# Designing a minibinder against a DUF7832 domain-containing protein

The target is a DUF7832 domain-containing protein from Gammaproteobacteria.

Target sequence: MSKTYAKLQLHGEDRNAEKLGAYIAWLIANDLMSDYQIKVCGADIAMVRMQAMTGPAFLTTVLDGEFKQSQLNDLGQLFSEHYFMTDKYTEDYGSCQYEGDDEWHRFDELSPKISAAFRLWKQPATKKGMAKIIQFPFGKKR

Starting binder: MSREELTRRFEEEVGRLLRRLDRIMEAYEELRRKGEADEEIARAYRERSLEIVEEIRRAVREYLAAQ

Modelled complex:
Amino acid sequence: MSKTYAKLQLHGEDRNAEKLGAYIAWLIANDLMSDYQIKVCGADIAMVRMQAMTGPAFLTTVLDGEFKQSQLNDLGQLFSEHYFMTDKYTEDYGSCQYEGDDEWHRFDELSPKISAAFRLWKQPATKKGMAKIIQFPFGKKR
Amino acid sequence: MSREELTRRFEEEVGRLLRRLDRIMEAYEELRRKGEADEEIARAYRERSLEIVEEIRRAVREYLAAQ
């Protein structure tokens, strides 16, 4: 059963179209959509990459207002559960200074923050593992 | 606002818009290499690129007017 990560809220203080849509645009730009999603809506994905369709519009009209685990590939799912489903994305989104209504201006400021978090998340286990293996000279004390 | 701050903001805005233009160009070239850039996508690329160029021209005009 596919897990729902978030649902679009159009009105009131819980309105989340811009926040949710910007994350989805980042996922698209970084090739984290599932093969199935690419098969069924690849033309719309391409339009988001051209910035001819915004992330909020893609969420609303293509994903029917529901952001789900099954829409992402494995790497996208793992990152989203680490980053989007915790306070981390909310903190980065809230740190942006742009407050206007140009989605792509918002994306220009936000996207590097998400990408930095993605790179950090991908790296540390590999470095730690390498250092431990290399640093076992104490095995020489027979 | 100081002249130094106006200049900094101008340079940041133009740089941001130029990087945006680079990003959509790279995305479009990737789609072309894959054979996935049909006429609708090509039109979207051209139209969006021109909109970004116009934003840059506007930023330049506003900066000069603020001098």

All structures and effects on binding described here were predicted by computer, and none was measured.

## Around the target's D108

The first variant, R23T+Y28F+E51Q, was predicted to weaken binding greatly. On the binder's first helix, R23 had formed a salt bridge with the target's D108, whereas the short threonine only grazed the target's Q51. F28 lay against target M50 as tyrosine had, binder position 51 made no stable contact in either form, and binder L31 came to rest on target A46. The lost charge pair may have mattered, but its effect could not be separated from the other changes. The starting design remained the incumbent.

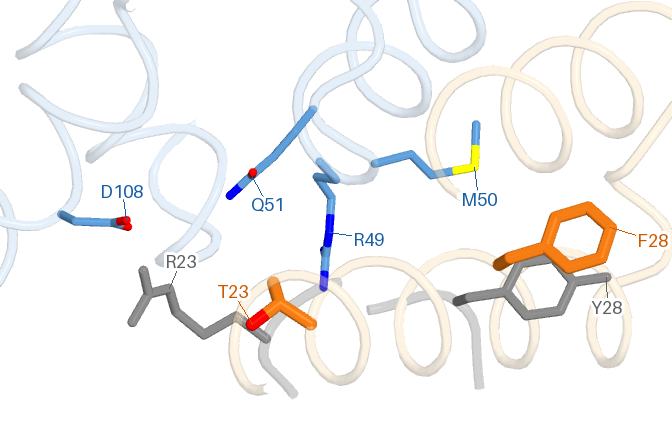
Y28F and R23T near target R49, M50, Q51 and D108, with old side chains in gray, new ones in orange and target residues in blue. These views use one predicted model apiece and draw its polar contacts as dashes; the text counts only contacts that most of the models share.

R20Q+Q67L also sharply reduced predicted binding. Binder R20 had lain against target Q51, W104 and D108, hydrogen-bonding to the W104 backbone and pairing with the charge of D108. The variant could not be placed reliably on the target. Since Q67, at the binder's tip, had no lasting contact, the arginine was the likelier loss in this background.

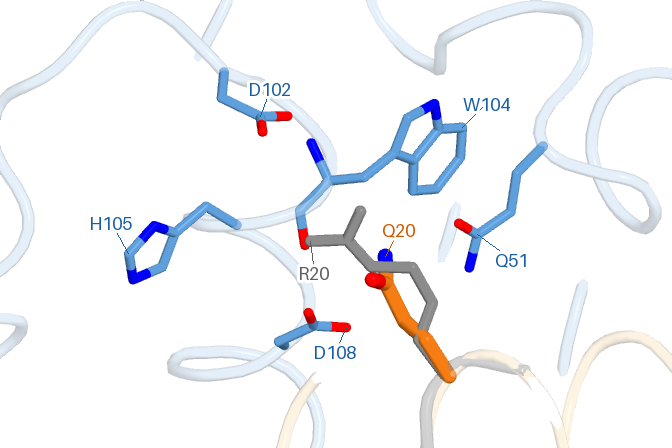
R20Q overlaid on the incumbent's pose, near target Q51, W104 and D108.

With R16A+R20E+E40A, predicted binding fell steeply, and no dependable complex emerged. Binder R16 had hydrogen-bonded to target H105 and formed its own salt bridge to D108, while E40 had only brushed target M47. Removing both arginines and putting a carboxylate near D108 plausibly turned attraction into repulsion.

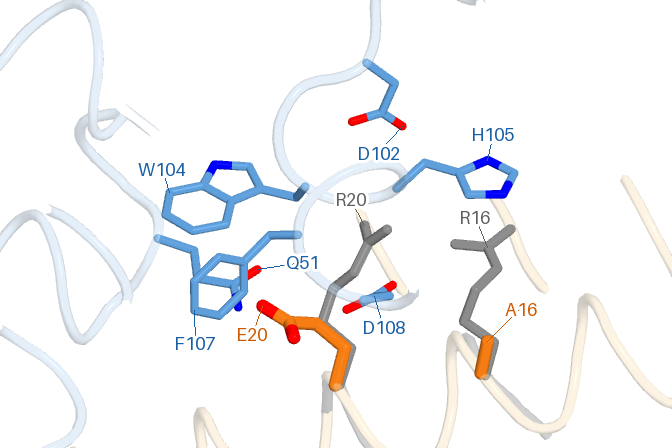
R20E and R16A superimposed on the incumbent's pose, near target W104, H105 and D108.

R16Y+Y28E+A44L was predicted to weaken binding severely. Y16 lay against target W104, H105 and D108 and hydrogen-bonded to D102 and the H105 backbone, but could not supply a salt bridge. E28 still touched target M50, and L44 met target A52 instead of M47.

Other contacts shifted too. Binder R19 paired with D108, and R23 reached target F107. Binder R20 exchanged its bonds to D108 and the W104 backbone for a hydrogen bond to target Q51, while I41 left target A46. The new contacts apparently did not compensate for the original arrangement.

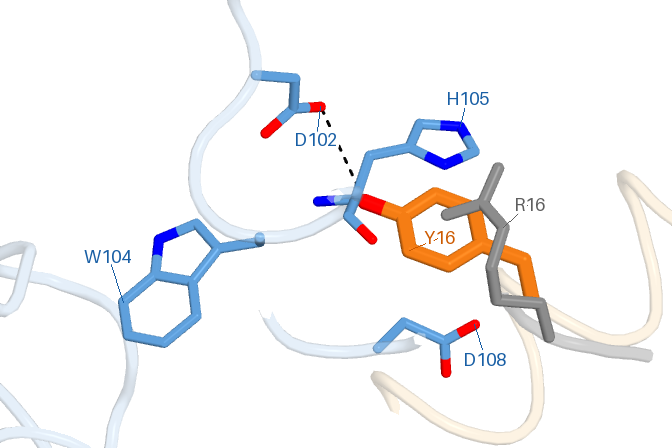
R16Y beside target D102, W104, H105 and D108.

Predicted binding was much reduced by R20D+R48M, which left the binder's placement uncertain. Aspartate put a negative charge where R20 had paired with target D108. On the second helix, R48 had rested against target Q51 and donated a hydrogen bond to its backbone, which a methionine side chain cannot do.

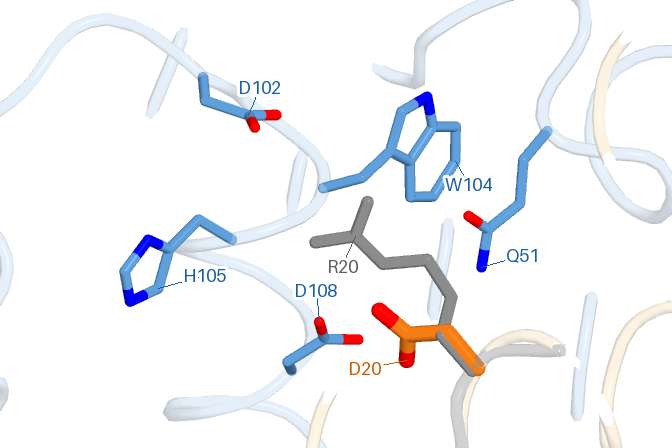
R20D laid over the incumbent's pose, near target Q51, W104 and D108.

R16K+E30W+I41L brought another large drop in predicted binding, with no trustworthy model of the complex. Lysine kept the charge of binder R16 but lacked its flat, branching hydrogen-bond donor group. Tryptophan removed the salt bridge from E30 to target R49, along with a possible repulsion from target D31. Leucine reshaped a side chain that had fitted against target A46 and M50. Any of these could have contributed.

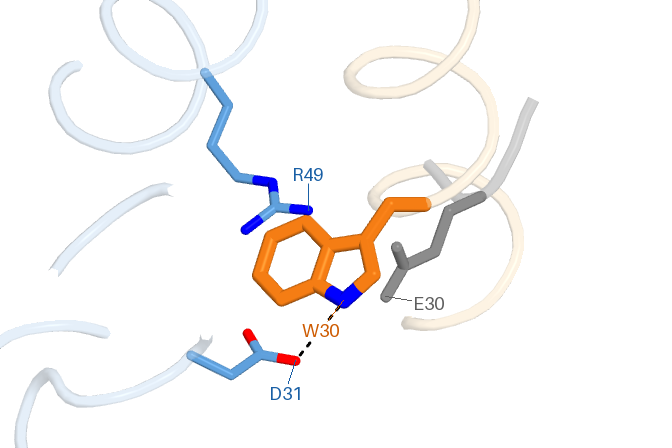
E30W beside target D31 and R49.

R20H+I41L+R48N was likewise predicted to weaken binding greatly, and its position on the target was unresolved. Histidine and asparagine are shorter than arginine and normally uncharged. They may have failed to maintain the binder's links to target D108 and Q51, while L41 again altered the surface facing M50.

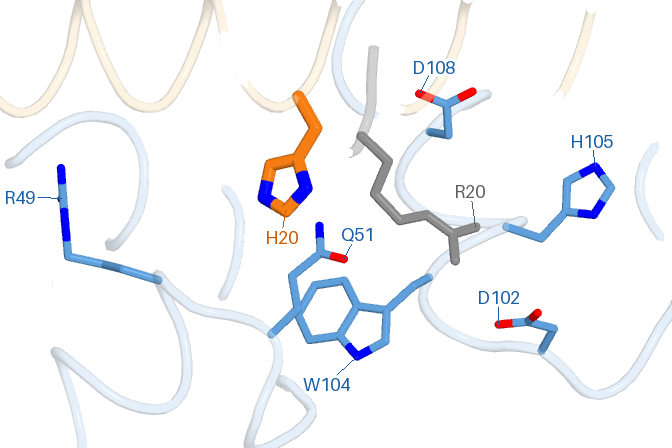
R20H near target Q51, W104 and D108.

## The surface facing the target's M50

Y28F+L50A was predicted to strengthen binding and became the incumbent. Binder F28 lay against target M50, as Y28 had, and binder position 50 on the second helix had no stable target contact before or after. Dropping a hydroxyl might suit a nonpolar methionine neighbour, but the contacts did not explain the gain. Y28F had also been part of the first variant, and neither substitution was tested alone.

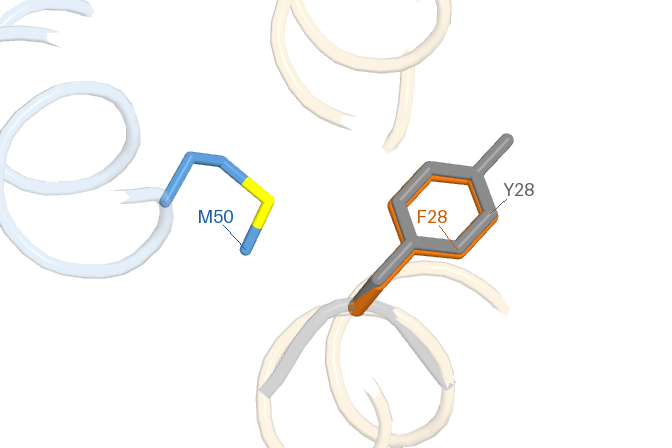
Y28F beside target M50.

On this new background, R19G+I24T strongly reduced predicted binding and gave no reliable placement. Binder I24 had nestled against target M50 and Q51, and threonine offered a smaller, more polar surface. R19 had no persistent target contact, but glycine could have destabilized the first helix.

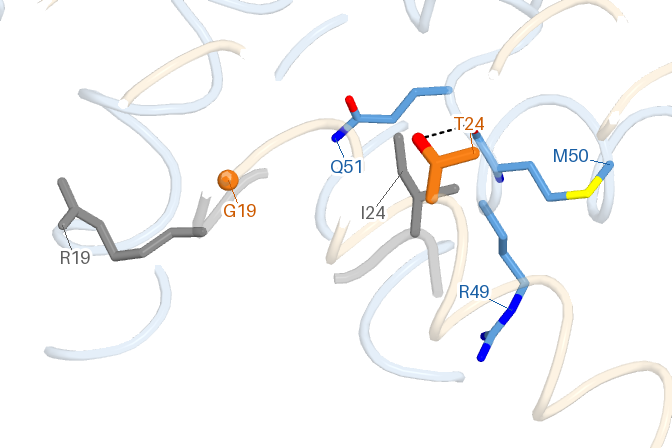
I24T and R19G, with target R49, M50 and Q51.

Predicted binding was also far lower with I24F+A27Y, for which no convincing complex was obtained. Binder A27 had sat against target R49, one helical turn from I24 and its contacts with M50 and Q51. Aromatic rings at both sites may have crowded a close fit.

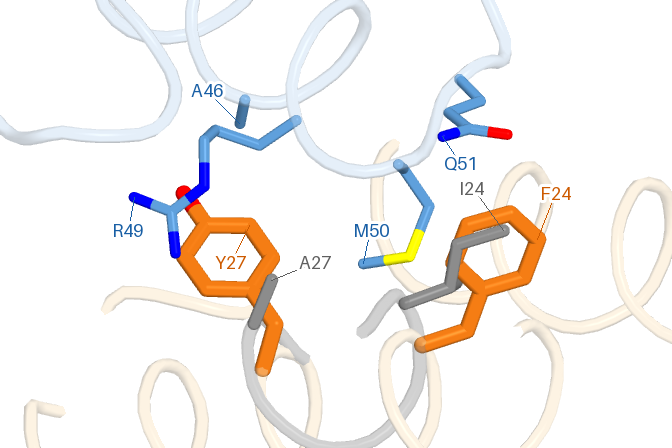
I24F and A27Y near target A46, R49, M50 and Q51.

R16F+F28L was predicted to weaken binding substantially. Binder F16 touched target W104, H105 and D108 but lost the salt bridge, and L28 no longer held contact with target M50. Much as in the R16Y variant, binder R19 took up D108, R20 gave up that salt bridge and bonded to target Q51, and R23 met target F107. Binder I41 and A44 lost target A46 and M47, respectively. The recurring pattern suggested that a ring at position 16 shifted the binder away from the nonpolar patch.

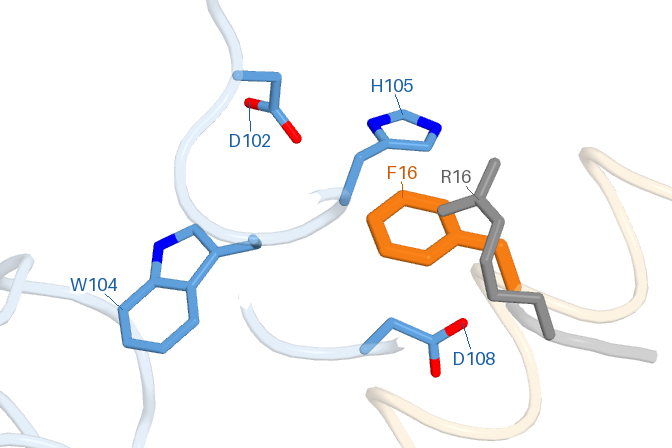
R16F beside target D102, W104, H105 and D108.

## Near the target's Q51 and D102

R20N+Y45L+R48Y caused a large loss of predicted binding, and the binding geometry was uncertain. The substitutions removed the binder's R20 salt bridge to target D108, its Y45 ring against target M50, and the R48 side chain that had bonded to the target's Q51 backbone. Asparagine may have been too short, and tyrosine too rigid, to replace the arginines.

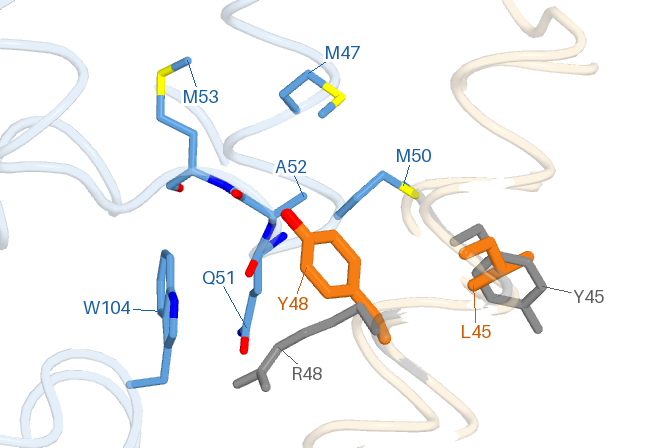
R48Y and Y45L overlaid on the incumbent's pose, near target M50, Q51 and W104.

With R20Q+R23T+E55K, predicted binding was improved, and this variant became the incumbent. Binder E55 had sat close to the like charge of target D102, and K55 formed a salt bridge there instead. Q20 stayed against target Q51 and replaced the salt bridge to D108 with a hydrogen bond. R23 had already lost its stable contact in the preceding incumbent, and T23 only skimmed target R49 and Q51.

Binder R48 now hydrogen-bonded to target Q51 and leaned against W104, and E30 was no longer close to target D31. Contacts from binder I41 to target A46 and from Y45 to target M50 faded. Turning repulsion into attraction at D102 was a plausible source of the gain, although no variant isolated it. R20Q and R23T had each appeared in a rejected variant, so their value seemed to depend on the accompanying residues.

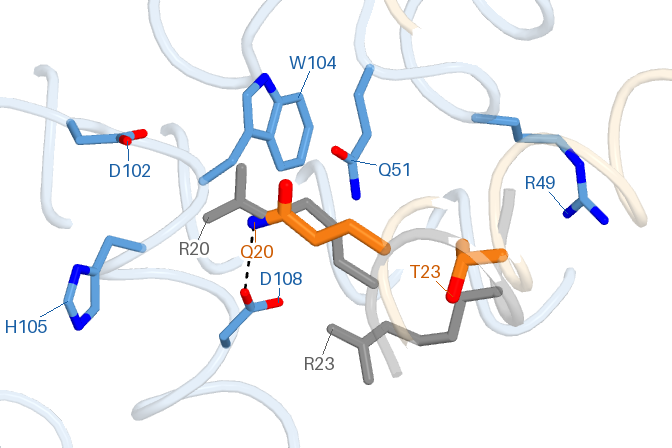
R20Q and R23T near target R49, Q51, W104 and D108.

## Along the binder's second helix

E13H+I24L+R48T was predicted to weaken binding greatly, leaving no well-defined complex. Binder E13 had made only glancing contact with target H105. The likelier causes were the altered branching at position 24, beside target M50 and Q51, and a threonine too short to span Q51 and W104 as R48 had.

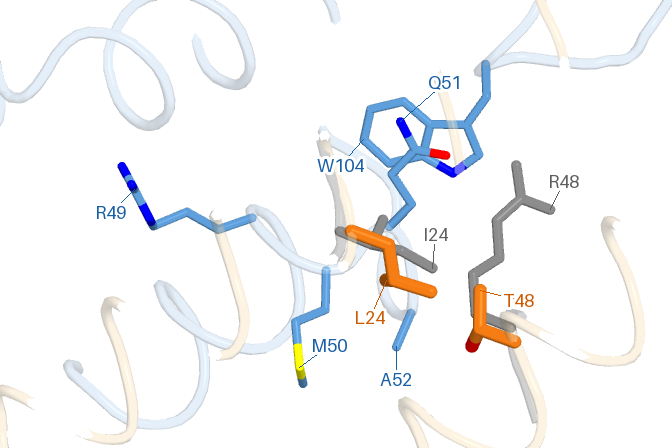
R48T and I24L superimposed on the incumbent's pose, near target M50, Q51 and W104.

Predicted binding dropped sharply with I41A+R48K, and the binder could not be positioned with confidence. Alanine removed most of the side chain that had touched target M50. Lysine preserved the charge at position 48 but not the flat guanidinium group, which may have suited target Q51 and W104.

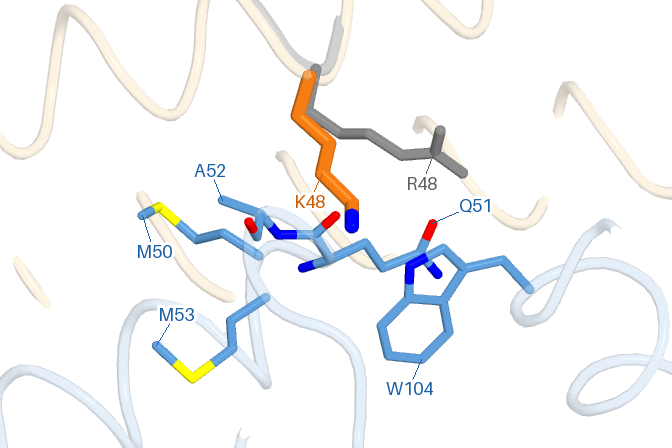
R48K laid over the incumbent's pose, near target M50, Q51 and W104.

I41V+A44M+R48M also greatly reduced predicted binding, without a dependable placement. Valine shortened the binder's reach toward target M50, M44 added bulk where alanine had fitted against target M47, and M48 gave up the hydrogen bond to target Q51. Hydrophobicity alone appeared insufficient here.

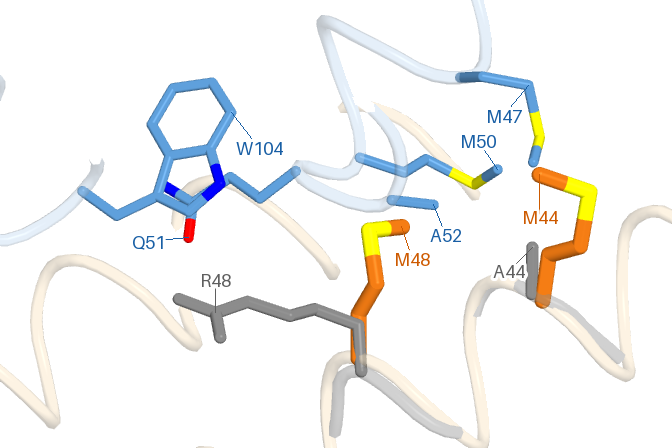
A44M and R48M overlaid on the incumbent's pose, near target M47, Q51 and W104.

For F28S+Y45W+R48L, predicted binding was again much weaker and the modelled complex unreliable. Serine removed the binder's ring against target M50, while tryptophan enlarged a residue that had only brushed that methionine. Leucine could not reproduce the hydrogen bond from R48 to target Q51. Their separate effects remained unknown.

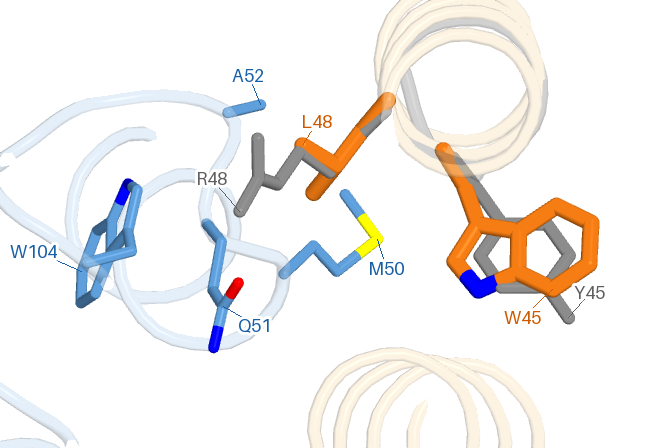
R48L and Y45W superimposed on the incumbent's pose, near target M50, Q51 and W104.

E12D+Y45F left predicted binding essentially unchanged, and the incumbent was kept. Binder position 12 had no stable target contact with either acid. F45 settled against target M50 more fully than tyrosine had, but the closer contact came with no clear benefit.

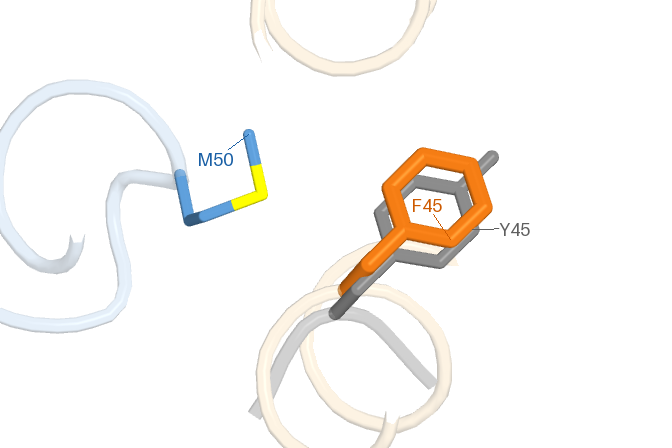
Y45F beside target M50.

## What the target favors

The best design carried R20Q+R23T+Y28F+L50A+E55K. It had a confidently modelled interface and was predicted to bind more strongly than the starting design.

Final binder: MSREELTRRFEEEVGRLLRQLDTIMEAFEELRRKGEADEEIARAYRERSAEIVEKIRRAVREYLAAQ

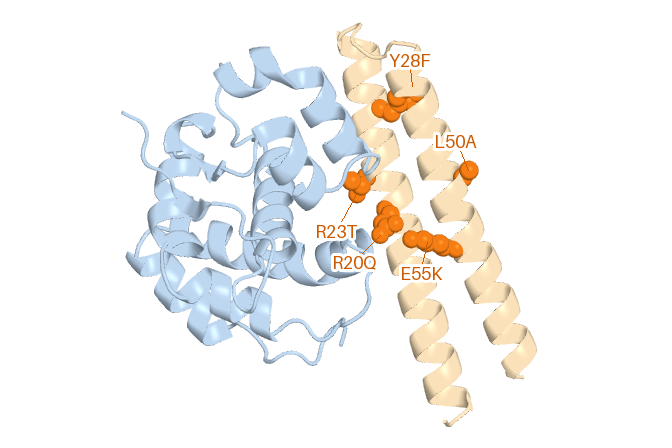
The final complex, with the target in pale blue, the binder in pale orange and the side chains that differ from the start as orange spheres.

Because substitutions were always combined, preferences at single positions are inferences. The predictions favor a binder that complements the target's charges, with R16 at D108 and H105, K55 at D102, and E30 at R49. Position 20 appears to need a long hydrogen-bond donor facing D108, either arginine or, in the final background, glutamine. They also favor R48 against target Q51 and W104: every variant that replaced it, even with lysine, had much weaker predicted binding.

On the nonpolar side, the predictions favor binder I24, F28 and I41 around target M50, with L31 against target A46 and small alanines at 27 and 44 facing target R49 and M47. Position 45 appears to accept tyrosine or phenylalanine. They disfavor acids near the target's D102 and D108, rings at binder position 16, bulk in place of the two alanines, loss of the ring at 28, and even modest reshaping of the two isoleucines.